# A nanobody against the helical face of a DUF2785 protein

A proline set within a helix, its nonpolar ring flanked by leucines, is the most distinctive residue of this site on a DUF2785 domain-containing protein from Bacillales. The binder is a 112-residue nanobody, and both chains are numbered sequentially, without an antibody numbering scheme. All structures and effects described here come from a structural model: they are plausible predictions that no experiment has checked.

Target sequence: MNDTRTKLMLDLQRIEKDEYQLREGEQHQNFLPLLLQHIGDPQPELRDNLIYPMFYMWIKEENRFSGEELRSLLTVLTDENHLFYNIGSEDDPSVITRTFSALPIALIVQRHRQNPFFNQEEIEQLMHAMLRYYKEEKDLRGYLSIGGWAHSASHGADVFVELVQCEESSVAMLREVLLAISGMLHNGRHIFSDEDDERLVKDRGYDD

Starting nanobody: EVQLVESGGGLVQAGGSLRLSCVASGITLSRNTLAWYRQPPGNERDWVATIGSRRTNYADSVKGRFTVSRDNAKNTLYLQMNSLEPEDTATYYCWDWSNVIWGQGTLVTVSS

This is the structural model for those sequences.
């Protein structure tokens, strides 16, 4: 077992039990690199139950990140080791890293909507990155083994839902989102899961 | 052996310029998000700049004066520092988000 991974899991379990409070001398920045390094961990116990809730609590609920930190974090999340990690690959676990990188991106956009810190060019750059992600992603697993919707589409839709609600979004950007959602609906050989359907319907509702 | 080695620090008068380099060995930087941090004497490390594949961000205190860049052929990250102020005095570190590794630091001293 990786000693760094084991230490991270124990630390995050402690923090969760402490209602997401940090000990004296600890800062969220001490943990952030390891959260990112393990964002695609194969075990849901670490990935879903510990890492994602840390991003949620620290970005959304406790507002621990400054706008500068969120710009830097977004740059990491949208790089070739996270959102675009081995993009285009199928039949390997790289899709997990990509899809779980999209989740905190949605949180960052939510935070921006609450108290803006991105300018219009930065929002446009993120929109284009997410459109490229949707176009290049080929691994539709998630729910496919039983005929469900891929996680990549659902997590990407979460980001689009937030982006279309930004004041910086244009009619042209909204049209591109609709085209991307329509393309994803026709992609592959699967039908919506309940969760994935809700996210796509929500996106369309906001576009009107 | 995996390491990041910063260089280019030194003493410079206020208003002057320096270019810092960070050379990687044992790892390839070309696709990684990289950053510069600095630690003023007696203080915590502060973020300076981040460079990814398609975007670059700067701390408000250095925006317009500092430029981060990379040369993938040389496996090197750069920080061009212009219009230096005494408040820029610090040890400067490079950071690789993907490999979770710091350099050893290079000292920049800006005199009045």
């Amino acid at each position: 077992m990786n000693d760094t991974r084991t230490k991270l899991m124990l630390d995050l379990q402690r923090i969760e039990k402490d209602e997401y409070q940090l000990r004296e001398g600890e800062q969220h920045q001490n943990f952030l690199p390891l959260l990112l390094q393990h964002i695609g961990d194969p075990q849901p116990e670490l990935r879903d139950n510990l890492i994602y809730p840390m991003f949620y609590m620290w970005i959304k609920e406790e507002n621990r990140f400054s706008g500068e930190e969120l710009r830097s974090l977004l740059t990491v999340l949208t790089d070739e080791n996270h959102l675009f990690y081995n993009i285009g690959s199928e039949d390997d676990p790289s899709v997990i890293t990509r899809t779980f990188s999209a989740l905190p991106i949605a949180l960052i956009v939510q935070r921006h909507r609450q108290n803006p810190f991105f300018n219009q060019e930065e929002i446009e750059q993120l929109m284009h990155a997410m459109l490229r992600y949707y176009k290049e992603e080929k691994d539709l697993r998630g729910y496919l083994s039983i005929g469900g919707w891929a996680h990549s589409a659902s997590h990407g839709a979460d980001v689009f839902v937030e982006l279309v609600q930004c004041e910086e979004s244009s009619v042209a950007m909204l049209r591109e989102v609709l085209l991307a959602i329509s393309g994803m609906l026709h992609n592959g050989r699967h039908i919506f899961s309940d969760e994935d359907d809700e996210r796509l319907v929500k996106d369309r509702g906001y576009d009107d | 052996e995996v390491q990041l080695v910063e260089s280019g620090g030194g003493l410079v008068q206020a208003g002057g310029s320096l270019r810092l380099s960070c050379v990687a060995s044992g790892i390839t930087l070309s696709r990684n998000t990289l950053a510069w941090y600095r630690q003023p004497p007696g203080n915590e490390r502060d973020w300076v700049a981040t460079i990814g594949s398609r975007r670059t961000n700067y701390a408000d205190s250095v925006k317009g004066r500092f430029t981060v860049s990379r040369d993938n052929a040389k496996n090197t990250l750069y920080l061009q520092m212009n219009s230096l102020e005494p408040e820029d005095t610090a040890t400067y570190y490079c950071w690789d988000w993907s490999n979770v590794i710091w350099g050893q630091g290079t000292l920049v001293t800006v005199s009045s």

The proline is the target's P33, and the binder's CDR3 covers it with W95, W97 and V100. CDR2 lies along a target helix bearing R71, S72 and T75, while CDR1 meets the following loop at D79 and N81. Each variant is made from, and compared with, the working design, meaning the best one so far.

## The proline patch and the neighboring loop

V100->S, in CDR3, is predicted to be very harmful. The binder's valine rests against target P33, and with serine the model cannot settle on a reliable complex. A small hydroxyl side chain probably offers too little nonpolar surface to the proline ring.

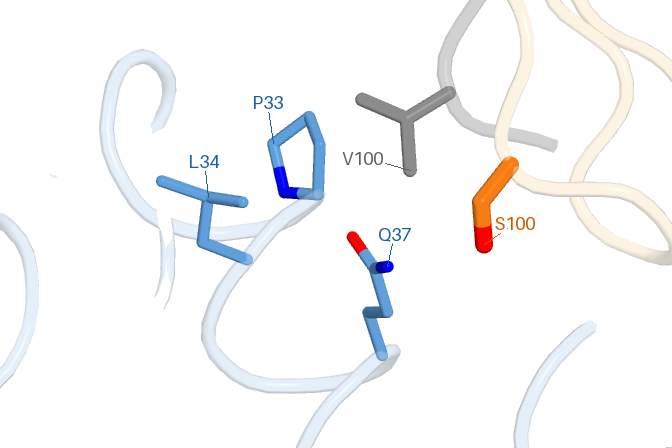
V100->S near target P33, L34 and Q37, with the old side chain gray, the new one orange and target residues blue. In every panel, a dashed line is a polar contact in that particular model; the text goes by what most predictions agree on, which may be fewer bonds.

S53->T, in CDR2, makes no real difference in silico. Both residues only graze target E80, so the extra methyl group seems to be tolerated without adding anything. The working design keeps its serine.

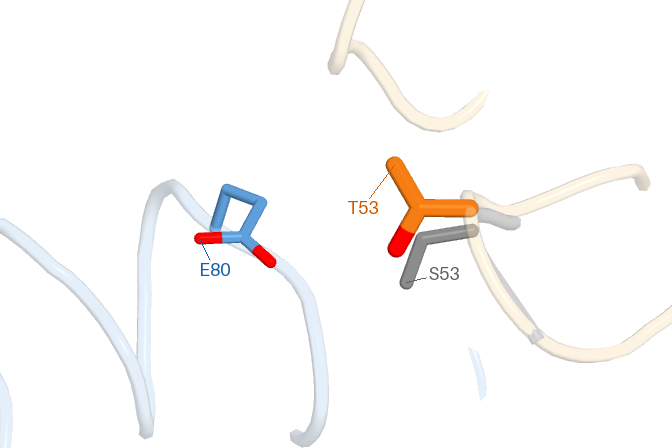
S53->T beside target E80.

The CDR3 mutation S98->Y underperforms in silico. Serine hydrogen-bonds to target N81, whereas tyrosine merely leans against it, and binder T33 also loses contact with target T75. An aromatic ring appears to be a poor substitute for a short polar group that meets the asparagine's amide.

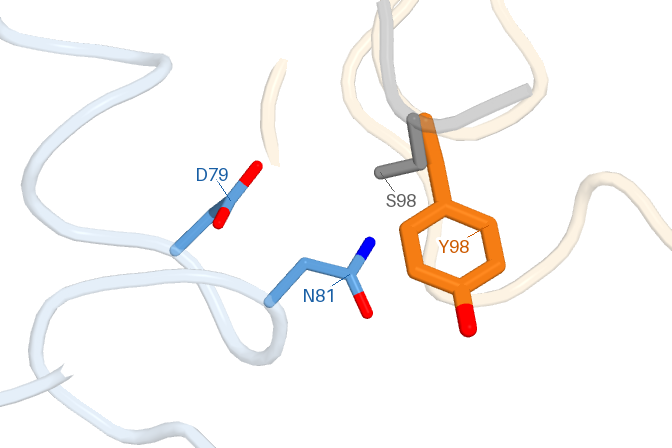
S98->Y with target D79 and N81.

## The central helix and its margins

T50->P, at the start of CDR2, underperforms badly in silico. Threonine hydrogen-bonds to target S72 and sits against T75, but the proline variant has no dependable placement on the target. Proline removes the hydroxyl and the backbone NH, so it may both cost the bond and distort the binder's strand.

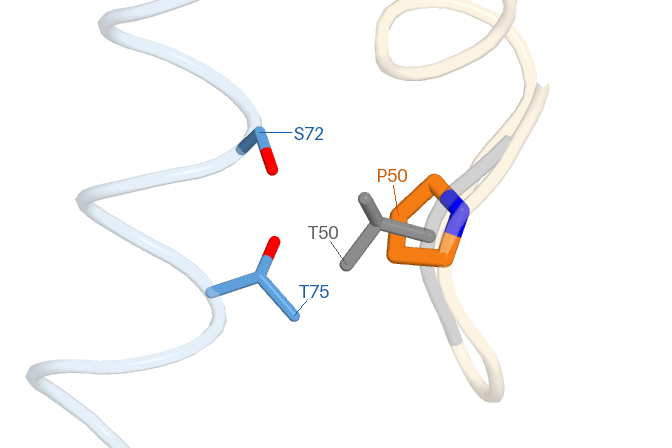
T50->P, laid onto the earlier design's pose, with target S72 and T75.

T33->K/V100->F changes CDR1 and CDR3 together and is predicted to be severely harmful. Binder T33 nestles against target T75 and V76 and hydrogen-bonds to D79, while V100 touches the proline. After the change, the model finds no convincing binding mode. Lysine may be too long for its niche, or phenylalanine too bulky, but the pair does not separate these possibilities.

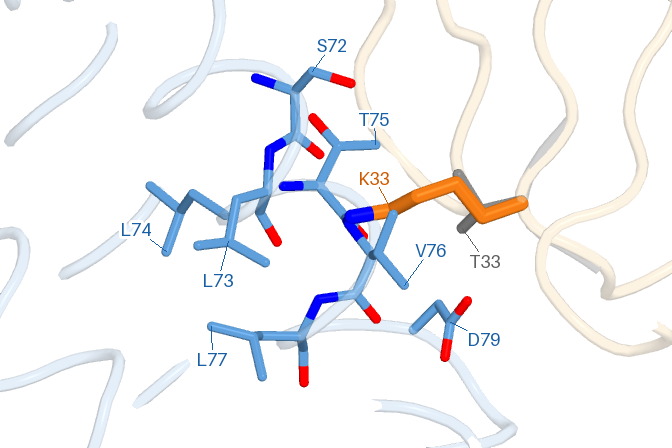
T33->K, laid onto the earlier design's pose, with target S72 through L77 and D79.

V100->I outperforms the working design in silico. Isoleucine keeps the contact with target P33 and extends to Q37, and elsewhere binder R54 comes to lie against target R132. Given the result with serine, the likely lesson is that this position suits a branched nonpolar side chain, with one more carbon covering the helix a little further. I100 is carried forward.

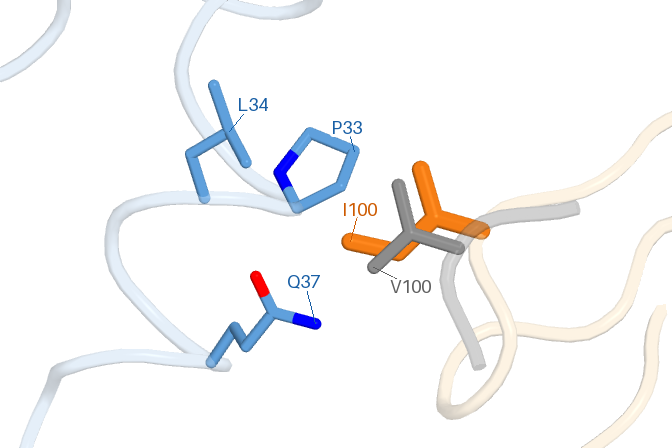
V100->I with target P33, L34 and Q37.

In CDR1, S30->A is predicted to be harmless, though it brings no gain. Neither residue makes lasting contact with the target, so the hydroxyl presumably has no role at the interface. The mutation is not kept.

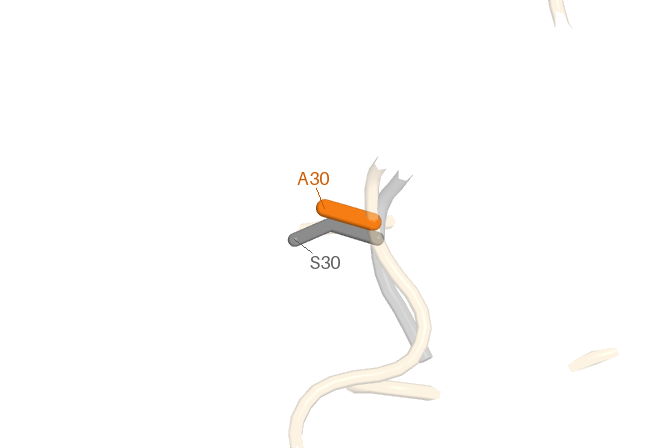
S30->A, with no target residue close enough to be drawn.

The variant A59->N/W97->V falls far behind the working design in silico. A59, in CDR2, only brushes target E68 and R71, but W97, in CDR3, spreads over target L32, P33, L36 and V76. With both replaced, the complex becomes uncertain. The tryptophan is the natural suspect, since valine cannot span two helices as an indole ring does, although neither mutation is tested alone.

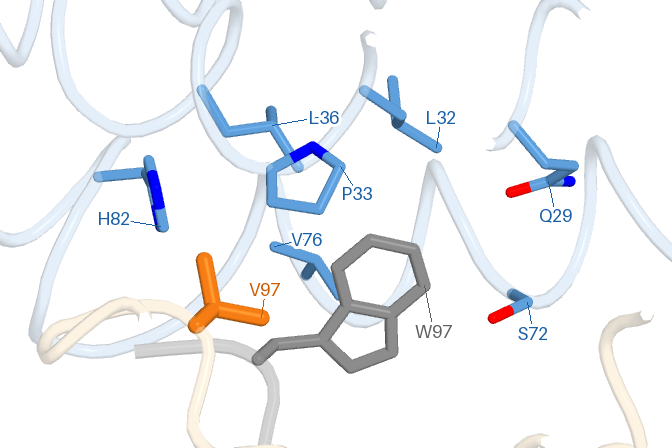
W97->V among target Q29, L32, P33, L36, S72, V76 and H82.

Y58->S, in CDR2, performs about as well in silico as the working design. This position hydrogen-bonds to target R71 through its own backbone, and serine preserves the bond, which probably explains why the ring is dispensable. Binder T50 sits less closely against target S72, at no evident cost. The working design retains Y58.

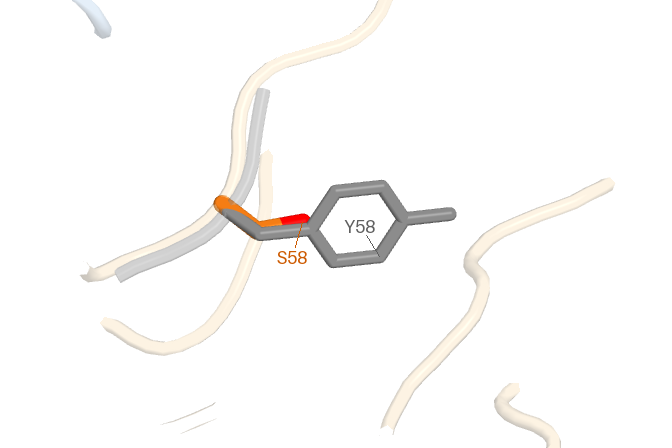
Y58->S, with no target residue near enough to appear.

For T50->H, the prediction is strongly harmful. The threonine's hydrogen bond to target S72 and its close fit against S72 and T75 give way to a complex the model cannot place with confidence. Histidine can form hydrogen bonds, but its ring is probably too large here. Taken with the proline variant, this suggests a need for a small side chain bearing a hydroxyl.

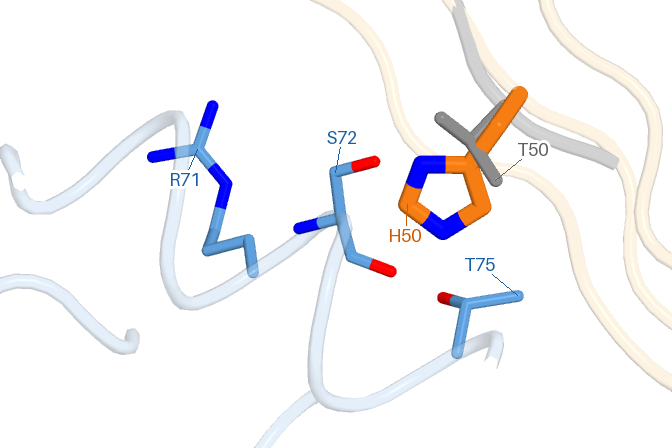
T50->H, laid onto the earlier design's pose, with target R71, S72 and T75.

## The D79 to N81 loop and the groove beside T75

S53->K underperforms by a wide margin in silico. Where serine only skims target E80, lysine lies against it, yet forms no salt bridge. These contacts do not explain so large a loss. Opposite charges in close proximity are no guarantee of a better design.

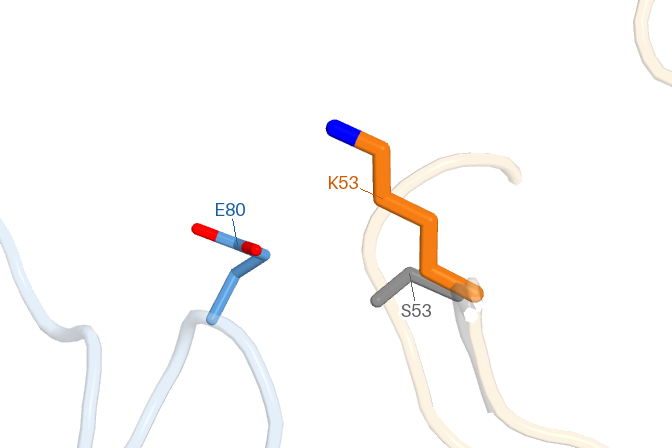
S53->K beside target E80.

The CDR1 pair N32->K/T33->V is predicted to do great harm. Binder N32 hydrogen-bonds to target N81 and binder T33 to D79, and the variant yields no trustworthy complex. Valine has threonine's shape without its hydroxyl, and lysine replaces a short amide with a long charged chain. Both bonds to the loop are therefore at risk, and either mutation could be responsible.

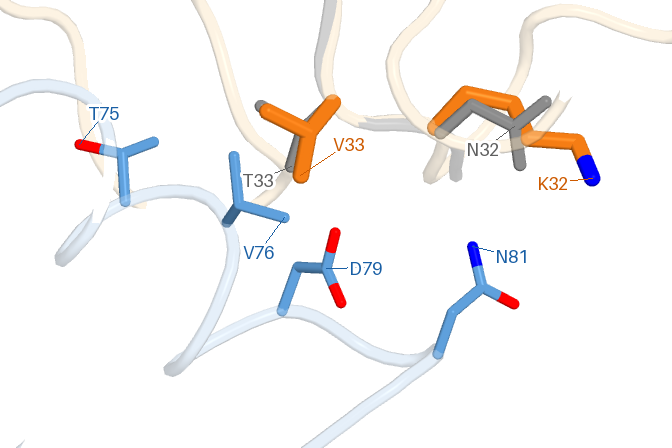
N32->K/T33->V, laid onto the earlier design's pose, with target T75, V76, D79 and N81.

N32->S/R55->K, spanning CDR1 and CDR2, also underperforms heavily in silico. Serine at 32 no longer reaches target N81, and lysine at 55 touches T75 but gives up the arginine's contact with L74. Binder T33 loses T75 as well, and a new hydrogen bond from framework E44 to target Q27 does not compensate. The lost bond to N81 is a plausible cause, but it cannot be separated from the change at 55.

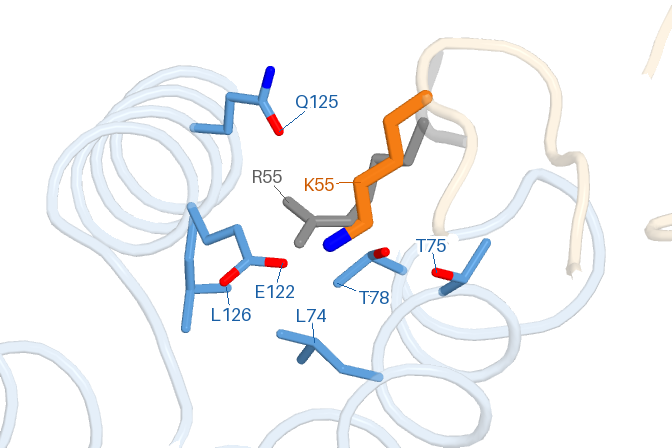
R55->K with target L74, T75, T78, E122, Q125 and L126.

T28->S/T33->S, both in CDR1, is predicted to be helpful. Binder position 28 stays clear of the target before and after. Serine at 33 keeps the hydrogen bond to target D79 and the contact with V76, while letting go of T75. A smaller residue that retains the hydroxyl may fit more comfortably, which would agree with the lysine and valine variants, but the gain belongs to the pair. Both serines enter the working design.

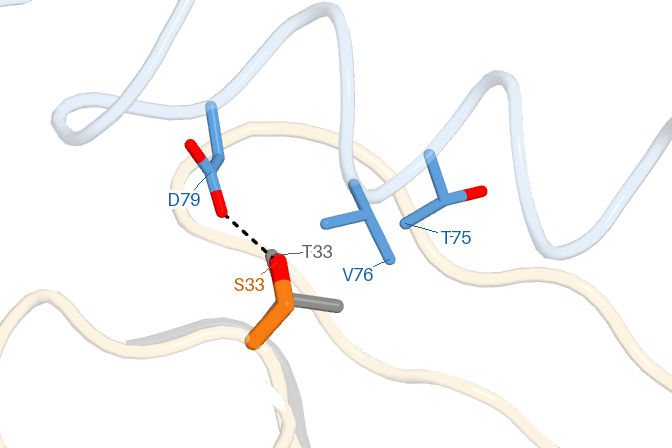
T33->S with target T75, V76 and D79.

With R55->L, in CDR2, the variant outperforms the working design in silico. Arginine at this stage touches only target T75, whereas leucine settles among L74, T75, T78 and Q125, between two helices. Binder N57 gains contact with target R71 and a hydrogen bond to its backbone, and framework K63 forms a salt bridge with target E122, although I100 loses a contact with target L34. The groove seems to suit a compact nonpolar group better than a long charged one such as arginine or lysine. L55 is kept.

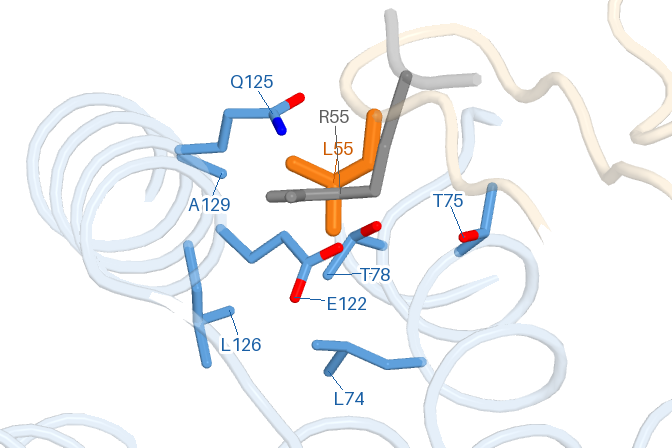
R55->L with target L74, T75, T78, E122, Q125, L126 and A129.

## What this target wants from a binder

The best design overall carries T28->S/T33->S/R55->L/V100->I. It far outperforms the starting nanobody in silico, and its interface is predicted with confidence.

Final nanobody: EVQLVESGGGLVQAGGSLRLSCVASGISLSRNSLAWYRQPPGNERDWVATIGSRLTNYADSVKGRFTVSRDNAKNTLYLQMNSLEPEDTATYYCWDWSNIIWGQGTLVTVSS

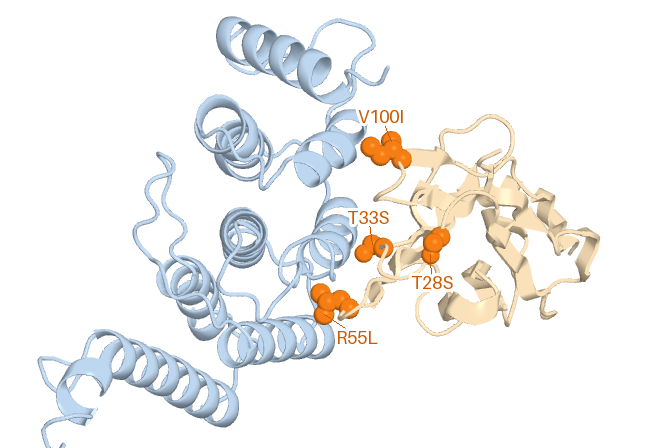
The whole final complex, with the target pale blue, the binder pale orange and the side chains that differ from the start as orange spheres.

The predictions favor nonpolar side chains in two places. Around target P33, the binder uses W95, W97 and a branched residue at 100, with isoleucine preferred to valine. In the groove lined by target L74, T75, T78 and Q125, leucine at 55 is preferred to arginine.

Between and beside these patches, the predictions favor short hydrogen-bonding residues: binder T50 for target S72, serine or threonine at 33 for D79, and S98 and probably N32 for N81. Binder W47 and N57 also lie along the central helix, but are never varied. Positions 30 and 58 tolerate the smaller residues tried, and 53 accepts serine or threonine.

The mutations to avoid, on these predictions, are serine at 100, proline or histidine at 50, tyrosine at 98 and lysine at 53. Shrinking W97, replacing N32, removing the hydroxyl at 33 and placing phenylalanine at 100 also look risky, though that evidence comes only from paired mutations.